Mutating an antibody Fv against prophage pi2 protein 40

The target is prophage pi2 protein 40: MEKTIIIDGKQVRLKGTAATVKKYKAQFRRDLFADMFGLGIISPITPQDGSQPTIDLANADLSKVDFEVIYDLVWLYAKTANPEIADPITWLDGFDEFPISEIIPEIMDLIQSTMGAKKK

The starting Fv, numbered sequentially along each chain, is: VH: QVQLVQSGAEVKKPGASVKVSCKASGYTLTSSWTNWVRQAPRQGLEWMGMIYPKHGMRRYAQKFKDRVTMTRDTSTSTVYMELSSLRSEDTAVYYCARRNKFQSPPLGLMYWGQGTLVTVSS VL: DIVMTQTPLSLSVTPGQPASISCRSSESSVSRNGNTRFYWYLHKPGQPPQLLIYLVSNRASGVPDRFSGSGSGTDFTLKISRVEAEDVGVYYCMQSLLFTVTFGGGTKVEIK

Backbone model:
Amino acid sequence: MEKTIIIDGKQVRLKGTAATVKKYKAQFRRDLFADMFGLGIISPITPQDGSQPTIDLANADLSKVDFEVIYDLVWLYAKTANPEIADPITWLDGFDEFPISEIIPEIMDLIQSTMGAKKK
Amino acid sequence: QVQLVQSGAEVKKPGASVKVSCKASGYTLTSSWTNWVRQAPRQGLEWMGMIYPKHGMRRYAQKFKDRVTMTRDTSTSTVYMELSSLRSEDTAVYYCARRNKFQSPPLGLMYWGQGTLVTVSS
Amino acid sequence: DIVMTQTPLSLSVTPGQPASISCRSSESSVSRNGNTRFYWYLHKPGQPPQLLIYLVSNRASGVPDRFSGSGSGTDFTLKISRVEAEDVGVYYCMQSLLFTVTFGGGTKVEIK
């Protein structure tokens, strides 16, 4: 799955593949599923009913949530779409704003494709 | 031009619910947060929460979290704010508002609906 | 949660005279690159709120240069160099953080 989103007024190409989970582990030496569920706001994947993983923001106490996995995952999607981008920190420094609140809704379909048991 | 057009004024009794609509024209509403802000007589602006129509993702202000529900209909570019268990203190003008997603640097809430007066009276 | 405190609560100003409005935030909303997500709005009678100042000190399009914003950290000021009749309304500071928007209590500006 590939898409372009707006971050800090800039167009950013993002791509997820079957290799995304492996690439995350190779790059960050962490398990993507463990990191995403460690956010504590991701709903479980339920293959039998076809539901998609979602982020429940409505009433959550976000003061204790660590969104670091989101920065890393977005970079990985961006790197997969454009292999010429820099390392994660150098690439992030190219943005004046990196608004997690605007980015999470836009990448939900990529997250669902990466973590979901099936697509519809 | 981006325009946000809200539903008309409503008069409600205490204990009822109200559902205010906000329709975007000139573009698709799905890819930006729509915020709800109210002003009661002799009070300031109060942020109530926001909805991202594409996935229905929502965030509510703590004060309203138990009484507010925000929904959307992406086919009509419309978002809704429903406030339940109304009291006289809920008499206010209710606004929907959005930022310009394509603007850098971020300009805050640039686009505002015309406002919807909700009157709660016995 | 952020608390935004505005002073004064109201101002009566002779036309042509300056006005100054202060806003103090309990927390700063500084971005990775040093930008402070702090804004000023004007709510005129019978109209929706209007953006005046974005990111502390930048005037929004169409806003006269008699309006200026300044500040850093948690202390911010809106100044009107010469108040005009059309400037009547309630002025609000606003700050945004991750998934939350907070307005100050407002400062009503009236003409004497």
């Amino acid at each position: 799955m590939e898409k372009t989103i707006i971050i800090d007024g800039k167009q950013v190409r993002l791509k997820g593949t079957a290799a995304t989970v492996k690439k995350y582990k190779a790059q960050f030496r962490r398990d993507l599923f463990a990191d995403m569920f460690g956010l504590g706001i991701i709903s479980p994947i339920t293959p039998q009913d076809g539901s998609q993983p979602t982020i429940d923001l409505a009433n959550a106490d976000l003061s204790k949530v660590d969104f670091e996995v989101i920065y890393d995952l977005v970079w990985l999607y961006a790197k997969t779409a454009n292999p010429e981008i820099a390392d994660p920190i150098t690439w992030l420094d190219g943005f004046d704003e990196f608004p997690i609140s605007e980015i999470i809704p836009e990448i939900m379909d990529l997250i669902q494709s990466t973590m979901g048991a099936k697509k519809k | 031009q981006v325009q946000l057009v809200q539903s008309g004024a409503e008069v409600k009794k205490p204990g009822a619910s109200v559902k205010v609509s906000c329709k975007a024209s000139g573009y698709t509403l799905t890819s930006s947060w729509t915020n709800w802000v109210r002003q009661a007589p002799r009070q300031g602006l109060e942020w109530m929460g926001m909805i991202y129509p594409k996935h229905g993702m929502r965030r509510y202000a703590q004060k309203f979290k138990d009484r507010v529900t925000m929904t959307r209909d992406t086919s009509t570019s419309t978002v809704y704010m429903e406030l339940s268990s109304l009291r006289s203190e809920d008499t206010a003008v209710y606004y929907c508002a959005r930022r310009n997603k394509f603007q850098s640097p971020p300009l805050g809430l640039m686009y505002w609906g015309q406002g919807t007066l909700v009157t709660v009276s016995s | 949660d952020i608390v935004m405190t505005q002073t004064p609560l109201s101002l009566s100003v002779t036309p042509g005279q300056p006005a100054s409005i202060s806003c103090r935030s309990s927390e700063s909303s500084v971005s990775r690159n040093g930008n402070t997500r702090f804004y000023w709005y004007l709510h005129k009678p019978g109209q929706p709120p209007q953006l005046l100042i974005y990111l502390v000190s930048n005037r929004a399009s169409g806003v006269p240069d008699r309006f200026s914003g300044s500040g850093s950290g948690t202390d911010f000021t809106l100044k009107i160099s010469r108040v005009e009749a059309e400037d009547v309304g309630v002025y609000y500071c606003m700050q945004s953080l991750l998934f939350t928007v907070t307005f100050g209590g407002g400062t009503k500006v009236e003409i004497k």

All structures and binding outcomes described here are computed predictions, and none has been measured.

Trial 1 makes VH H55Y, and predicted binding is about unchanged. In CDR-H2, the histidine hydrogen-bonds to the backbone of target P105 and rests against M108. Tyrosine gives up the bond but lies against both residues, apparently an even trade. The starting design remains the current lead.

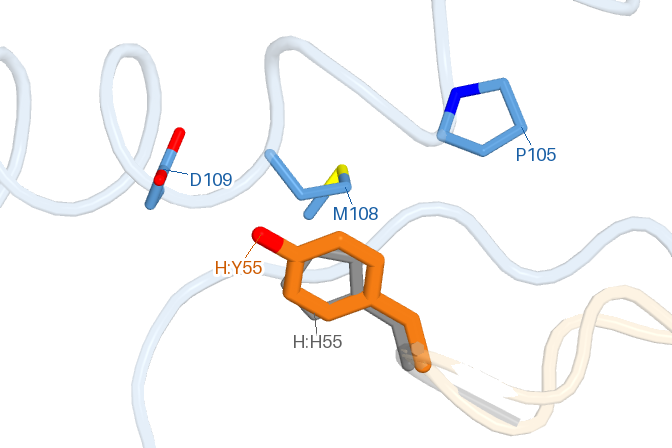
VH H55Y, with the old side chain in gray, the new one in orange and target P105, M108 and D109 in blue. Each close-up shows one of several predicted models, with close polar atoms joined by dashes; a bond that most other predictions lack is treated as absent in the text.

Trial 2, VL R37N, leaves the modelled interface about as good as before. This CDR-L1 position loses its salt bridge to target E97, but VH R99 picks up that glutamate and VL N35 bonds to the backbone of target D96, which may compensate. The mutation is not kept.

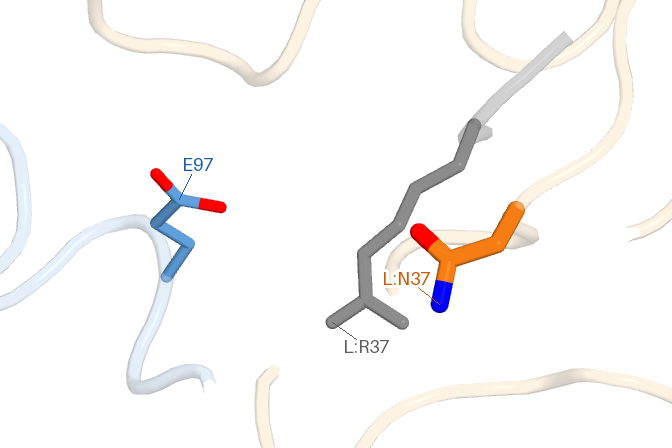
VL R37N beside target E97.

In trial 3, VH K101P has little effect on expected affinity. Proline removes a CDR-H3 salt bridge to target E106 and makes no lasting contact, so that bridge seems dispensable. The current lead stands.

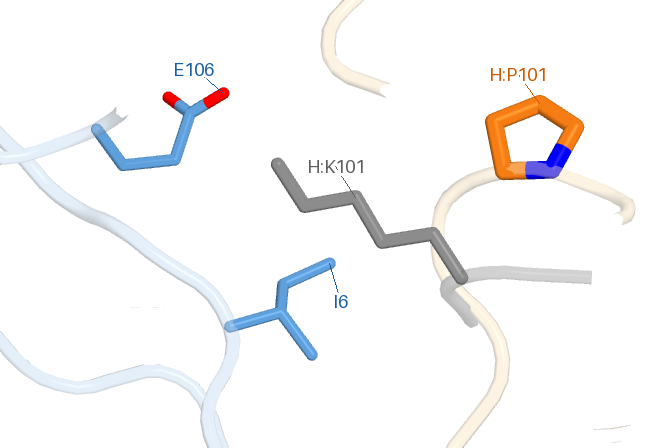
VH K101P with target I6 and E106.

Trial 4 introduces VL N33K, which is predicted to strengthen binding. The CDR-L1 asparagine touches only target D96, bonding to its backbone. Lysine reaches the backbone of target L92 and F95 and lies along those residues, E97 and F98. Its length probably helps, offering carbon surface for packing and an amine for backbone carbonyls. Nearby, VL R37 gains a salt bridge to target E102. This variant becomes the current lead.

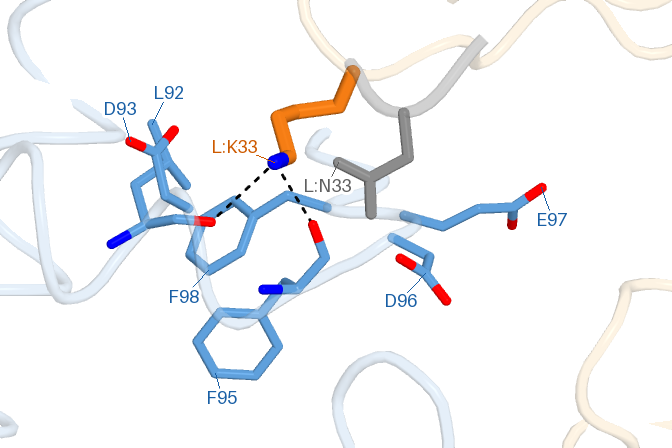
VL N33K, with the old binder laid onto the new pose, among target L92, D93 and F95 through F98.

With VL L98E in trial 5, the modelled interface improves. The CDR-L3 leucine sits against target F67 and I100, while its backbone bonds to S101. Glutamate leaves F67, lies along target P99 through S101, and adds hydrogen bonds to the backbone of I100 and S101 and to the serine side chain. These target residues begin a helix, where free backbone NH groups would plausibly welcome a carboxylate. The mutation is carried forward.

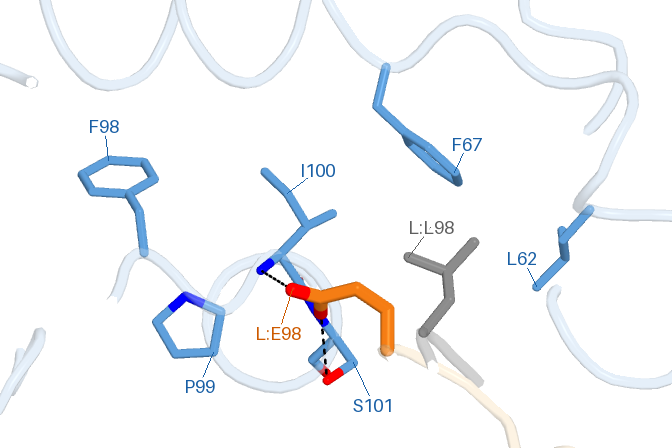
VL L98E with target L62, F67 and F98 through S101.

Trial 6 combines VH Y52W + VH F102E + VH S104W + VL S31Y and is expected to enhance affinity. VH W52 covers target P105 and E106 as the tyrosine did, without its hydrogen bond to E106. VH E102 gives up the phenylalanine's contact with target I6. VH W104 trades a hydrogen bond to target D8 for packing across D8, G9 and E97, and VL Y31 meets target E97 and P99, where serine had no stable contact. The added aromatic surface may explain the gain, though this trial cannot credit any single mutation. All four enter the current lead.

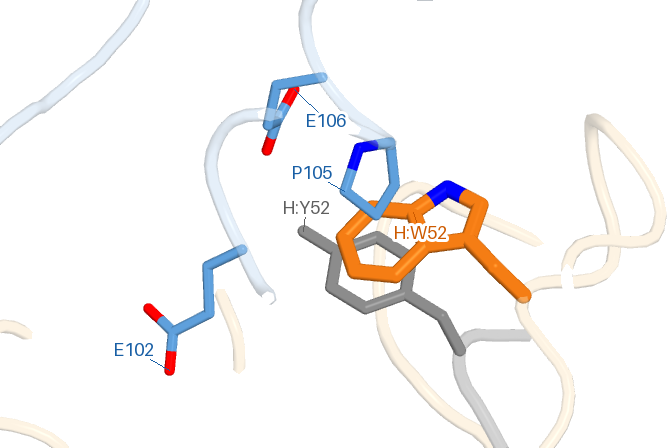
VH Y52W with target E102, P105 and E106.

Trial 7, VH H55R, is predicted to weaken binding. Arginine stays against target M108 and forms a salt bridge with D109, but the histidine's packing against D109 and its backbone hydrogen bond to target T54 disappear. Since tyrosine was tolerated earlier, a ring may fit here better than a long, flexible cation. The histidine stays.

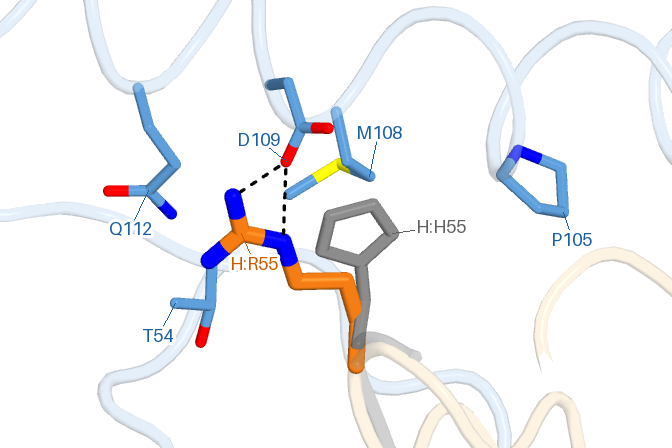
VH H55R with target T54, P105, M108, D109 and Q112.

In trial 8, VH H55Y + VH W104S + VL Y31S + VL E98F, the modelled interface deteriorates sharply. VH Y55 contacts target M108, Q112 and the D109 backbone but loses T54. The serines cover less than the aromatics did: VH S104 retains only target D8, and VL S31 only target E97. VL F98 turns to target L62 and F67, abandoning the hydrogen bonds at I100 and S101. Those lost bonds and the reduced packing are likely causes, although their shares cannot be separated. The set is discarded.

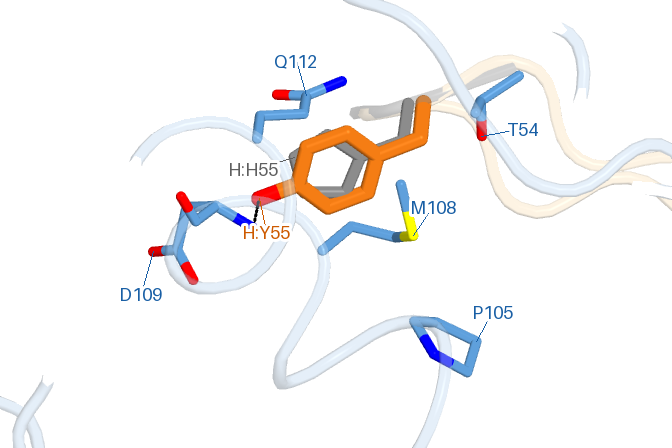
VH H55Y with target T54, P105, M108, D109 and Q112.

Trial 9 makes VH W52R + VH R59Y + VL N33's successor mutation K33H + VL N35K, which together are expected to reduce affinity greatly. VH R52 gains a salt bridge to target E106, and VL H33 still touches target D96. However, VH Y59 merely leans on target L57, whereas arginine bonded to the backbone of L57 and A60 and touched L62. VL K35 only grazes target E97, which the asparagine held through hydrogen bonds. New charge pairing seemingly fails to repay these losses, and the current lead is retained.

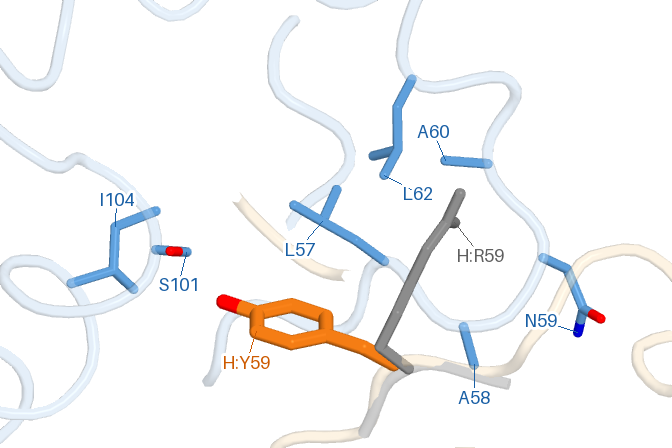
VH R59Y with target L57 through A60, L62, S101 and I104.

Trial 10, VH R59L + VH W104R + VL Y31K + VL F99V, is predicted to weaken binding substantially. VH L59 touches target L57 and L62, but its side chain cannot make the arginine's hydrogen bonds. VH R104 and VL K31 find no steady partner, even though the rings they replace lay against acidic residues. The smaller VL V99 keeps target F67 and S101 but loses L57, L62 and I100. The pose also shifts, making blame hard to assign. None of these mutations is kept.

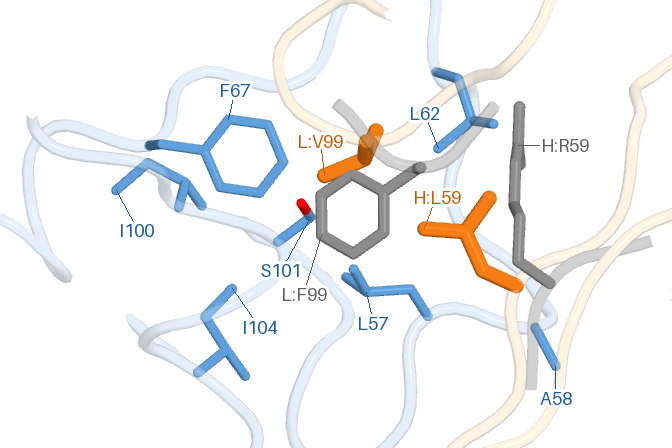
VL F99V and VH R59L with target L57, A58, L62, F67, I100, S101 and I104.

Trial 11 applies the reversion VH W52Y, and expected affinity holds about level. Either ring lies against target P105, and tyrosine hydrogen-bonds to E106 where tryptophan packs against it. This suggests that the gain in trial 6 owes more to the other mutations. Tryptophan stays in the current lead.

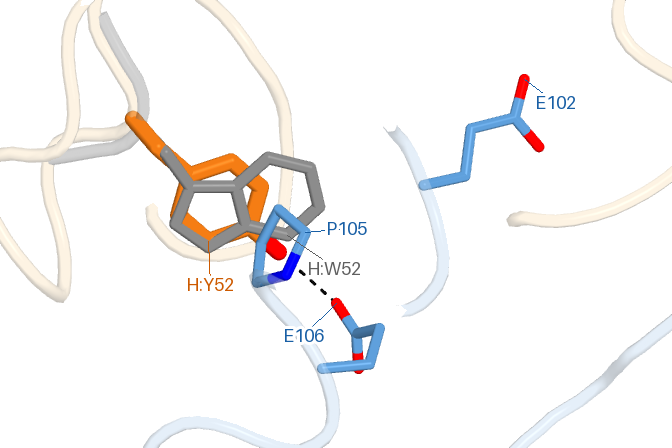
VH W52Y with target E102, P105 and E106.

With VL F99Y in trial 12, the modelled interface deteriorates markedly. This CDR-L3 ring keeps its contacts with target L62, F67, I100 and S101 and loses L57. So small a change in contacts hardly explains so large a drop; one possibility is the cost of burying a hydroxyl in a mostly nonpolar pocket. Phenylalanine is retained.

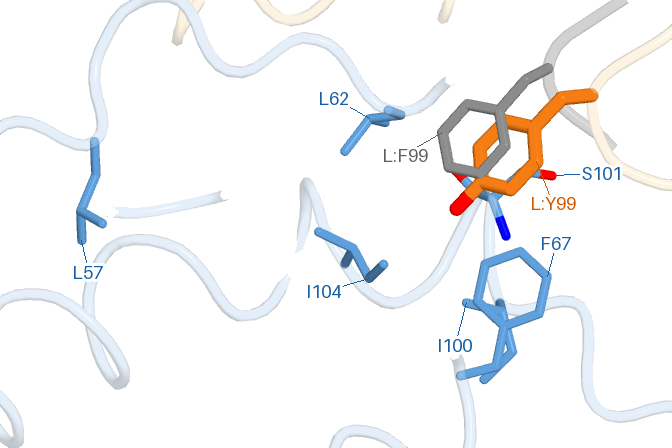
VL F99Y with target L57, L62, F67, I100, S101 and I104.

Trial 13, VL R37I, is expected to reduce affinity severely. The arginine bridges target E97 and E102, which isoleucine cannot do, and the variant cannot be placed reliably on the target, so its contacts are unknown. Asparagine was tolerated here in trial 2, before the E102 bridge appeared. The interface may since have come to depend on the arginine, or the site may accept polar replacements more readily than nonpolar ones. The mutation is dropped.

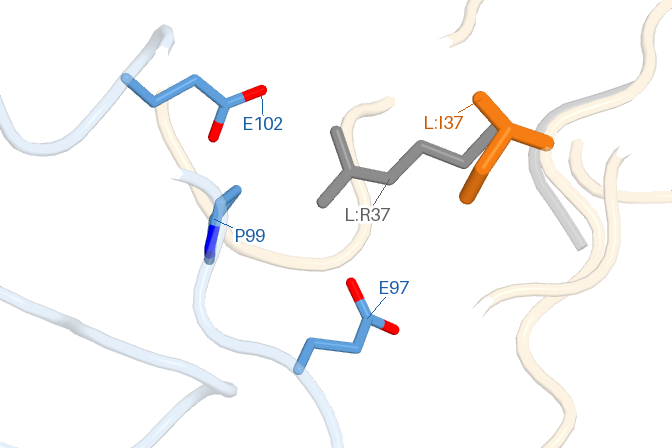
VL R37I, laid onto the earlier design's pose, with target E97, P99 and E102.

In trial 14, VH W33H is predicted to weaken binding considerably. The CDR-H1 tryptophan bonds to the backbone of target S101 and presses against P105. Histidine holds neither contact, probably because its smaller ring falls short of them. The current lead is unchanged.

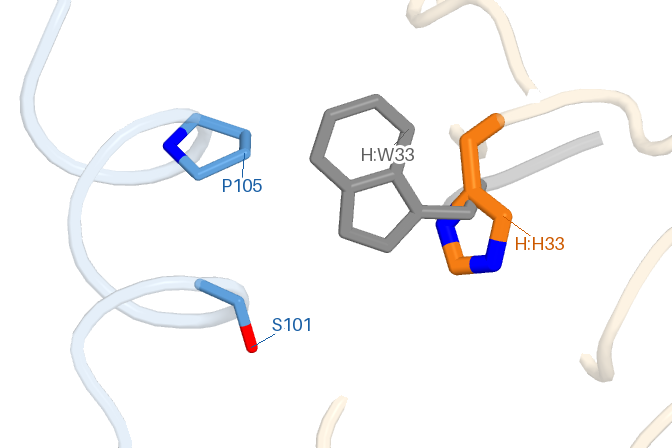
VH W33H with target S101 and P105.

Trial 15 makes VL R37L, and the modelled interface deteriorates steeply. Leucine cannot replace the salt bridges to target E97 and E102, and again no dependable binding pose emerges. The agreement with isoleucine points toward lost charge or polarity more than side-chain shape. The arginine stays.

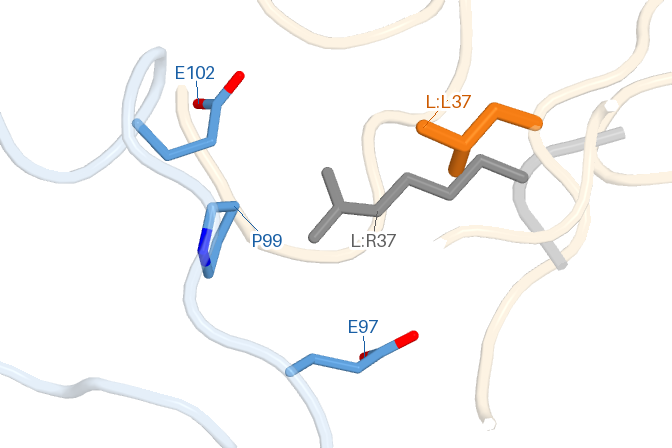
VL R37L with target E97, P99 and E102.

The best design in the series is the lead from trial 6, carrying VH Y52W + VH F102E + VH S104W + VL S31Y + VL N33K + VL L98E. Its interface is modelled with confidence, and it is predicted to bind far better than the start. Its sequence is: VH: QVQLVQSGAEVKKPGASVKVSCKASGYTLTSSWTNWVRQAPRQGLEWMGMIWPKHGMRRYAQKFKDRVTMTRDTSTSTVYMELSSLRSEDTAVYYCARRNKEQWPPLGLMYWGQGTLVTVSS VL: DIVMTQTPLSLSVTPGQPASISCRSSESSVYRKGNTRFYWYLHKPGQPPQLLIYLVSNRASGVPDRFSGSGSGTDFTLKISRVEAEDVGVYYCMQSLEFTVTFGGGTKVEIK

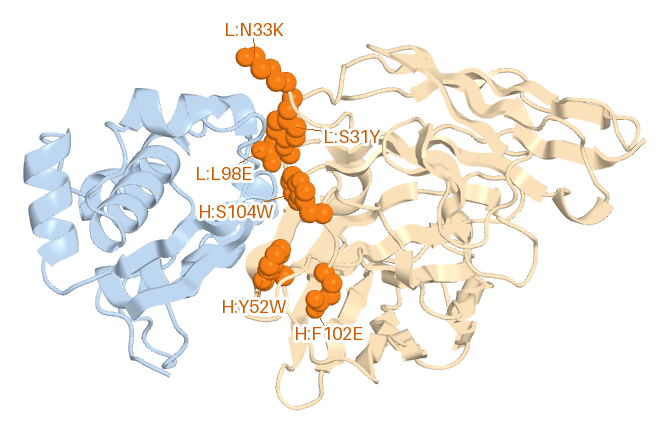
The whole final complex, with the target in pale blue, the binder in pale orange and the side chains that differ from the start as orange spheres.

Against this target, the predictions favor a binder that combines backbone hydrogen bonds with well-fitted rings. At the helix beginning with target I100 and S101, they favor glutamate at VL 98, tryptophan at VH 33, either tryptophan or tyrosine at VH 52, and a ring such as histidine at VH 55. The pocket lined by target L57, L62, F67 and I100 suits phenylalanine at VL 99. The acidic stretch around target D96, E97 and E102 suits lysine at VL 33 and arginine at VL 37. Aromatics at VH 104 and VL 31, arginine at VH 59 and asparagine at VL 35 also look useful, although that evidence comes only from combined mutations.

The predictions argue against a hydroxyl on the VL 99 ring, a smaller ring at VH 33 and an aliphatic side chain at VL 37. They also give little support to adding positive charge simply because the target surface is acidic, especially where it would displace existing packing or backbone hydrogen bonds.